The target here was a bacterial xylose isomerase-like TIM barrel domain-containing protein, and the binder was a nanobody of 123 residues. Every structure and every outcome below was computed by a prediction model, not measured, and may not reflect real binding.

Target sequence: MGIKCDPANLHHAGWDYIEFLWRHGGRITHMHIKEHLYHAGALIAQPAAGMGSIHWGQVFCFLHEHCYQGYLVIEPHGERWTRDDLRYRGVTLSTRYIEQFLT

Starting nanobody sequence: QVQLVESGGGLVQAGGSLRLSCAASESLSSFNAMGWFRQAPGPEREFVATIRFISGSTYYRNSVKGRFTISRDNAKNTVYLQMNNMKPEDTAVYYCAAQREITFNFEKYIDYWGQGTQVTVSS

Predicted complex (target, then binder):
């Protein structure tokens, strides 16, 4: 049984996802790559990874330190980024963005 | 279901070249990545090379870097391994591998394997 980590969901629920990854990243088997964009405290979009408020560089810093080897699940969300050409473009952009952190 | 068919193996002299092919039964776009592993007698299969299809990024085992090149032909649903300046230690059965979903480490999460093709490098 594995532990899933979704930084955007943790952050939205008020949790410190960086501290979680720092202290407990070694237990994670599935990383969910979902992006949230906040403006004036409100969630206004769920775009491709790298376009929002989640600090992916810091997330991947701790994945590297814990020798994470597992899945990176691209999760398109939101009305605009799950429809039409944005759906496919979002997956492509998210994939390209996170691959910069992989070996 | 998914089939990966290797070809191009054989006997080659040290310093020579050989090109392996792996034809997939599906479009390459249905995979996150494909790659090559090899197995000499005794030890487990070892990673050789991989190509990630969305970015086009390639990665190689250190001992083959600069000598081997992985490439693809999307129209033929085929991935290639060009092996140059071959050495006797490259002798192994070479396996094509494919992965559906992105993982941090390609090597640990292979969904499909080919049957293998023998490569023998004579000294």
């Amino acid at each position: 049984m594995g532990i899933k980590c979704d930084p955007a969901n943790l952050h939205h629920a008020g949790w410190d996802y960086i501290e979680f990854l720092w202290r407990h990243g070694g237990r994670i088997t599935h990383m969910h790559i979902k992006e949230h964009l906040y403006h004036a405290g409100a969630l206004i979009a769920q775009p491709a990874a790298g376009m929002g408020s989640i600090h992916w560089g810091q997330v991947f810093c701790f994945l590297h330190e814990h020798c994470y080897q597992g899945y990176l699940v691209i999760e398109p969300h939101g009305e605009r980024w799950t429809r039409d050409d944005l759906r496919y473009r979002g997956v492509t952009l998210s994939t390209r963005y996170i691959e910069q952190f992989l070996t | 279901q998914v089939q990966l068919v290797e070809s191009g193996g054989g006997l080659v002299q040290a310093g020579g070249s050989l090109r392996l092919s792996c034809a997939a039964s599906e479009s390459l776009s249905s995979f996150n990545a494909m790659g090559w592993f090899r197995q000499a007698p005794g030890p487990e299969r070892e990673f050789v090379a991989t190509i990630r299809f969305i970015s086009g990024s390639t990665y190689y085992r250190n001992s083959v870097k600069g000598r081997f090149t992985i490439s693809r032909d999307n129209a033929k649903n085929t991935v290639y391994l060009q092996m140059n300046n071959m050495k006797p230690e490259d002798t192994a059965v070479y396996y094509c591998a494919a992965q559906r979903e992105i993982t941090f480490n390609f090597e640990k999460y292979i969904d499909y394997w080919g049957q293998g093709t023998q490569v023998t490098v004579s000294s």

Residues are numbered sequentially along each chain, not by an antibody scheme. The starting nanobody used two loops, CDR2 and CDR3, to cover a groove between a target strand (Y71 to I74) and a target helix (Y88 to E99), with the loop residues Q69, G70 and L102 nearby. In CDR2, binder I54 packed on target T92 and T95, binder S55 hydrogen-bonded to target E99, and binder R52 lay against target E99 and L102. In CDR3, binder I102 and F104 both paired backbone to backbone with the target, at L72 and G70. I102 also packed on target L72, I98 and L102, while F104 filled a pocket lined by target F60, L63, H64, Y68, Q69 and L102. Binder Y109 rested on target Q69, G70 and Y71.

The first mutant carried three CDR3 swaps, I102V, F104Y and Y109W, and it ranked worse than the start. None of the three new side chains was placed confidently, so their contacts can't be compared. One possible reason is that valine is smaller than isoleucine and tyrosine brings a polar hydroxyl into a greasy pocket, but the swaps were not separated. The start remained the best design so far.

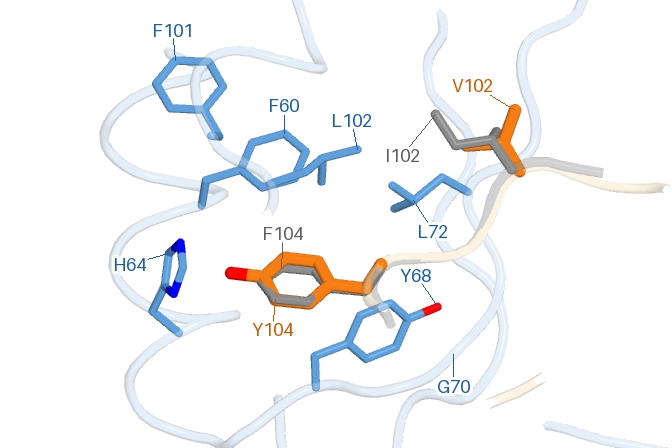
Binder swaps F104Y and I102V near target F60, Y68, L72 and L102, with the old side chains in gray, the new ones in orange and the target's residues in blue. Throughout, dashed lines are the polar contacts of just the one model drawn; some don't hold up in repeat predictions, and the text doesn't count them.

Next came S55Y, I102L and F104I together, again on the start. The predicted effect was strongly negative, and the mutant was dropped. Binder S55 had bonded to target E99, and F104 had filled its pocket with an aromatic ring that isoleucine lacks. The new positions were again uncertain, so no single swap can be blamed.

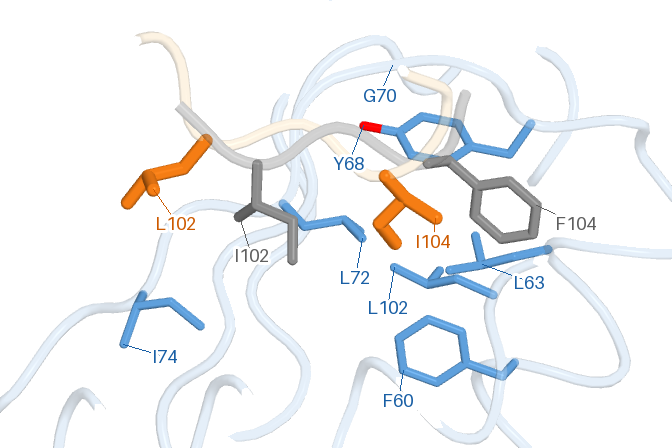
Binder swaps F104I and I102L, laid onto the earlier design's pose, near target F60, L63, L72 and L102.

The third mutant had a single swap, I102F, and it was predicted to improve binding, becoming the best design so far. The backbone pairing with target L72 stayed. The side chain kept its contacts with target L72, I98 and L102 and added I74, T95 and E99. The likely reason is size: a larger hydrophobic group covers more of a mostly greasy surface.

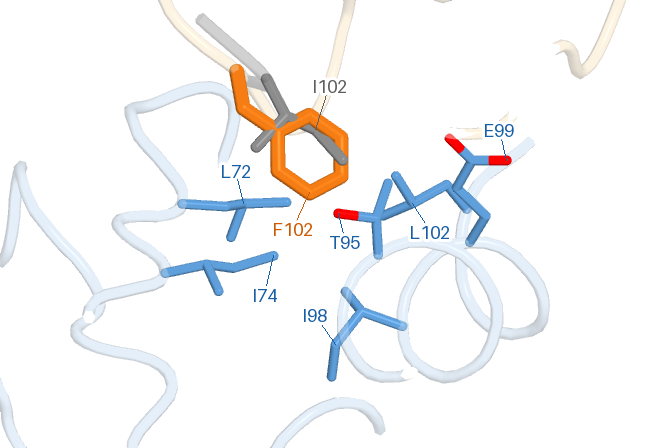
Binder swap I102F near target L72, I74, T95, I98, E99 and L102.

I54L and F102Y were then tried together on that design. Predicted affinity decreased sharply, and neither swap was kept. I54 had packed on target V91, T92 and T95, and F102 on the greasy patch just described. Tyrosine's hydroxyl may suit that patch poorly, though neither new side chain was placed with confidence and the two effects can't be split.

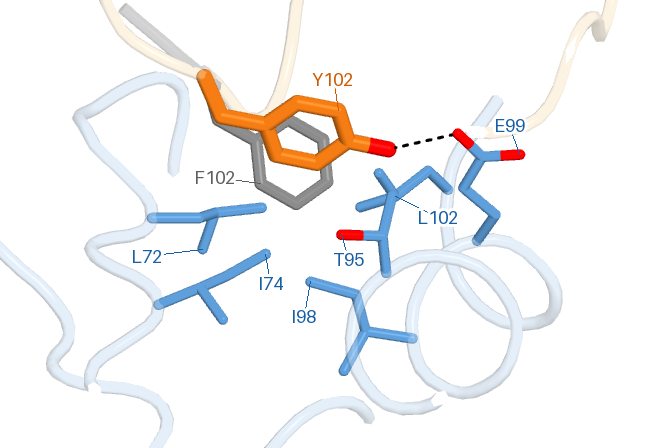
Binder swap F102Y near target L72, I74, T95, I98 and L102.

A pair of neighbors in CDR2 followed, F53L and I54H. This mutant was predicted to be badly damaging, and the best design so far stood. Residue 53 had no lasting contact with the target before or after. Residue 54 did: isoleucine packed on target V91, T92 and T95, whereas histidine only grazed them. Losing that hydrophobic packing is a plausible cause.

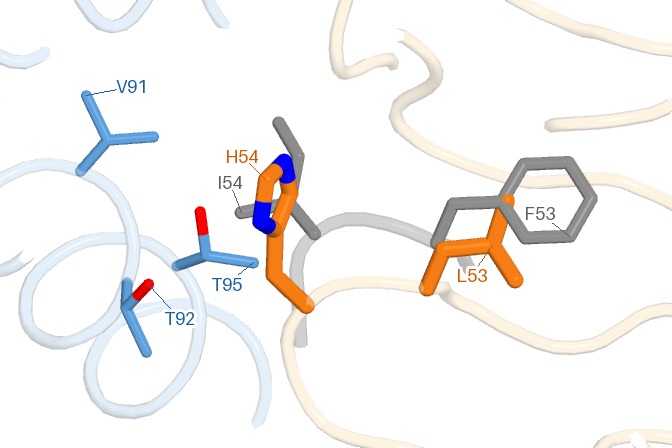
Binder swaps I54H and F53L near target V91, T92 and T95.

I54R, paired with E101I in CDR3, was the next mutant, and it too ranked far worse and was set aside. I54 had its packing on target V91, T92 and T95, and E101 lay against target Y71. A long, charged arginine is an unlikely replacement for isoleucine there, but both new side chains were poorly resolved, and E101I may have contributed.

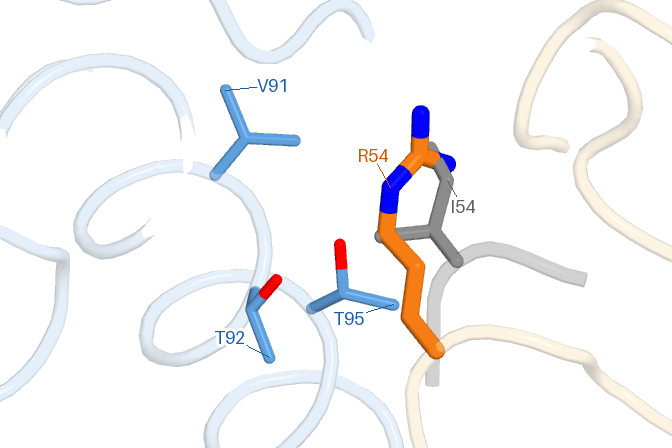
Binder swap I54R near target V91, T92 and T95.

With F104W and Y109F, the mutant ranked better and became the best design so far. W104 kept the backbone pairing with target G70 and the contacts with F60, H64, Y68, Q69 and L102, and added L63. F109 touched the same target residues as Y109 had: Q69, G70 and Y71. The larger indole may fill the pocket more fully, but this pair alone doesn't show which swap mattered.

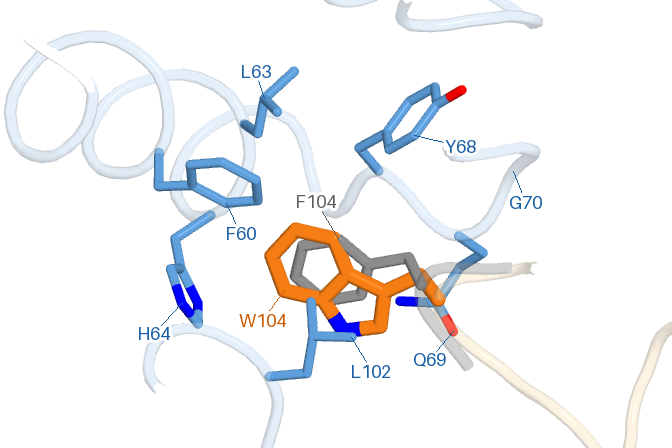
Binder swap F104W near target F60, L63, H64, Y68, Q69 and L102.

The next swap stood alone: S55D. It was predicted to be severely damaging and was not carried forward. S55 had hydrogen-bonded to target E99, and its backbone had bonded to target R96. D55 held no lasting contact, and the whole pose shifted. Like charges offer a simple explanation, since aspartate and target E99 are both negative.

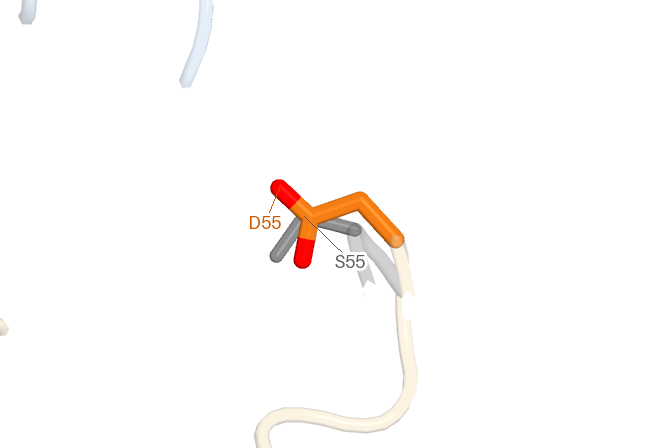
Binder swap S55D, with the old binder laid onto the new pose and no target residue close enough to be drawn.

W104F, also alone, returned position 104 to its earlier residue while keeping F109. The mutant ranked worse, so W104 stayed. Phenylalanine kept most of the pocket contacts but lost target L63, and elsewhere the salt bridge between binder R52 and target E99 disappeared. In this pose, then, the larger tryptophan was predicted to be the better fit.

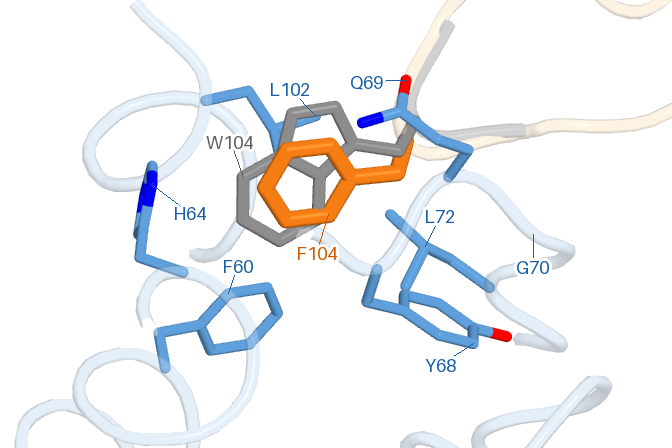
Binder swap W104F near target F60, H64, Y68, Q69 and L102.

Three swaps came next: I54H, F102N and W104F. Together they were predicted to be advantageous, giving a new best design so far, in a shifted pose. F104 now paired with the backbone of target L72 and packed on L72, I74, T95, I98, E99 and L102, nearly the patch F102 had held. N102 paired with the backbone of target I74, and H54 packed on target Y88, V91, T92 and T95 and hydrogen-bonded to T92. Binder T103 gained a hydrogen bond to the backbone of target L72. The new arrangement seems to suit these residues as a set; their separate shares are unknown.

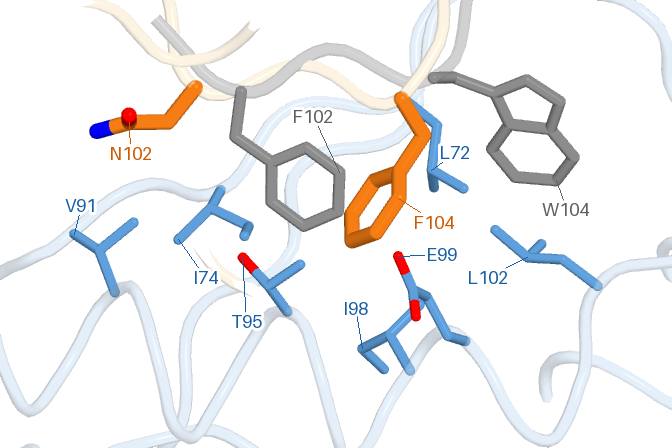
Binder swaps W104F and F102N, with the old binder laid onto the new pose, near target L72, I74, V91, I98 and L102.

S55K and T103V were then added to that design. The mutant was predicted to impair binding heavily and was rejected. S55 had bonded to target E99, and T103 to the backbone of target L72. Valine can't make a side-chain hydrogen bond, which may matter, but neither new side chain was confidently placed, and the contacts don't show how to divide the blame.

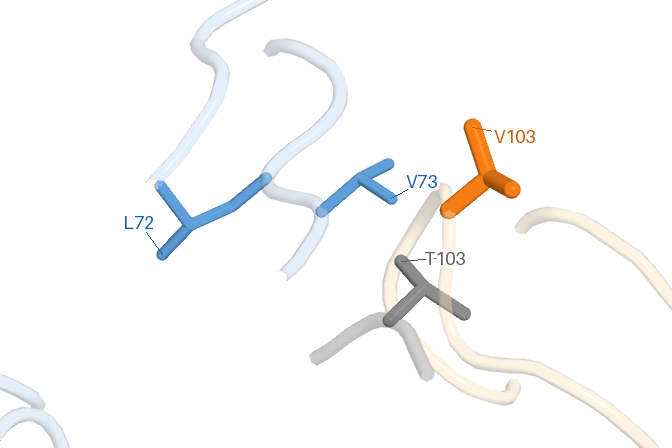
Binder swap T103V, laid onto the earlier design's pose, near target L72 and V73.

I110V, near the end of CDR3, was predicted to be neutral, and the best design so far was unchanged. Neither isoleucine nor valine had a lasting contact with the target, and the two are similar in size and greasiness, so the small effect is unsurprising.

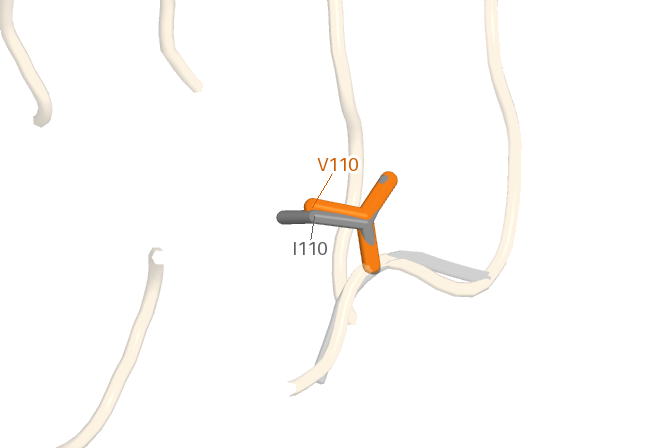
Binder swap I110V, with no target residue close enough to be drawn.

R52K and T103I formed the next mutant, which ranked far worse and was discarded. R52 had packed on target T95 and formed a salt bridge with target E99; K52 merely brushed E99, despite its positive charge. I103 packed on target Y71 but lost the hydrogen bond to L72, as expected of a side chain with no polar group. Either loss could have contributed.

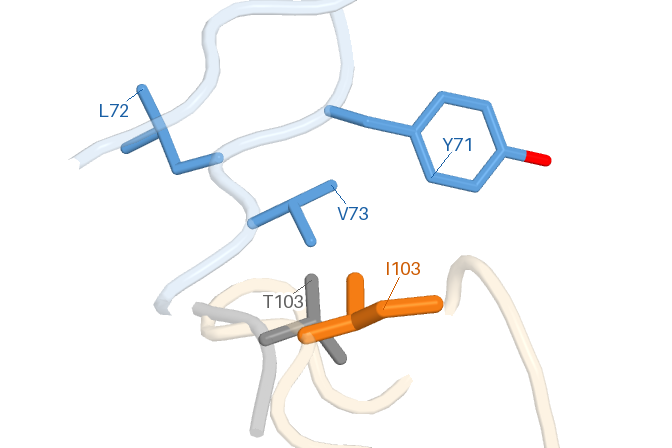
Binder swap T103I near target Y71, L72 and V73.

Another triple swap in CDR3 followed: E101P, F104Y and F109Y. It was predicted to be highly damaging, and none was kept. F104 had sat deep in the patch around target L72, I74, I98 and L102, where a hydroxyl may be unwelcome, while E101 and F109 had touched only target V73 and Y71. All three new positions were uncertain, and proline's rigidity could also have played a part.

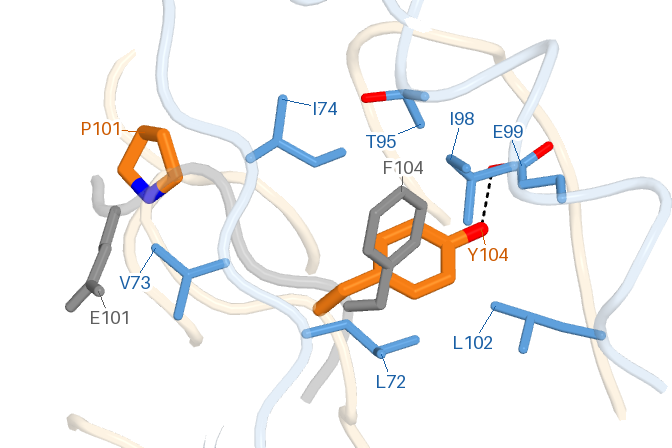
Binder swaps F104Y and E101P near target L72, V73, I74, I98 and L102.

E101N and F109E changed two of those positions again, leaving F104 alone. This mutant was tolerated, ranking about level with the best design so far, which was retained. N101 lost the contact with target V73, and E109 hardly met target Y71. Those two contacts therefore appear to add little to predicted binding.

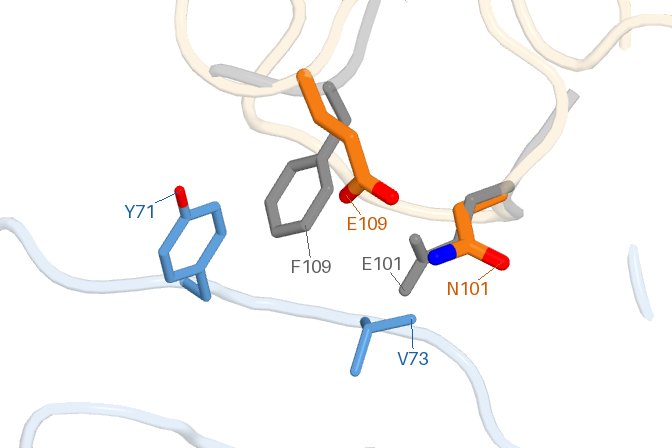
Binder swaps E101N and F109E near target Y71 and V73.

The last mutant tested S55Y by itself. Its predicted effect was strongly negative, so S55 stayed. Serine had hydrogen-bonded to target E99, while the tyrosine had no confident position. Its bulk is the likeliest problem at such a close contact.

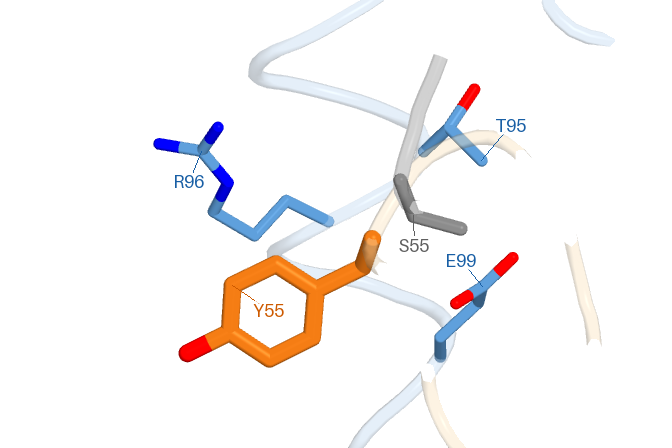
Binder swap S55Y near target T95, R96 and E99.

The overall best was therefore the design carrying H54, N102, F104 and F109, which ranked far better than the start.

Final nanobody sequence: QVQLVESGGGLVQAGGSLRLSCAASESLSSFNAMGWFRQAPGPEREFVATIRFHSGSTYYRNSVKGRFTISRDNAKNTVYLQMNNMKPEDTAVYYCAAQRENTFNFEKFIDYWGQGTQVTVSS

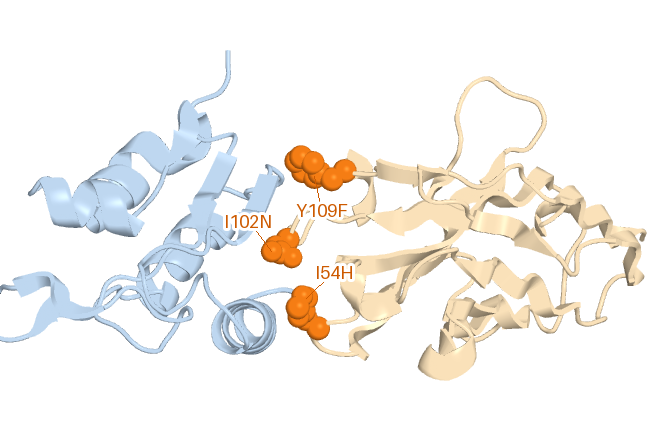
The whole final complex, with the target in pale blue, the binder in pale orange and the side chains that differ from the start as orange spheres.

For this target, the predictions favor a large, purely hydrophobic aromatic side chain in the patch formed by target L72, I74, T95, I98 and L102. F102 supplied it first and F104 later, and tyrosine never ranked well at either position, though it was always tested alongside other swaps. Near target E99, they favor a small, uncharged serine at position 55: aspartate and tyrosine each failed alone, and lysine failed in a pair. Keeping R52 for its salt bridge to E99, and T103 for its bond to the backbone of L72, looks sensible but is less certain, because their replacements were never tested alone. Position 54 depends on its surroundings: histidine did poorly in the earlier pose yet belonged to the best set, with N102 and F104, in the later one. Positions 101 and 109 at the edge accepted asparagine and glutamate together, and 110 accepted valine, so they look like the freer places for change.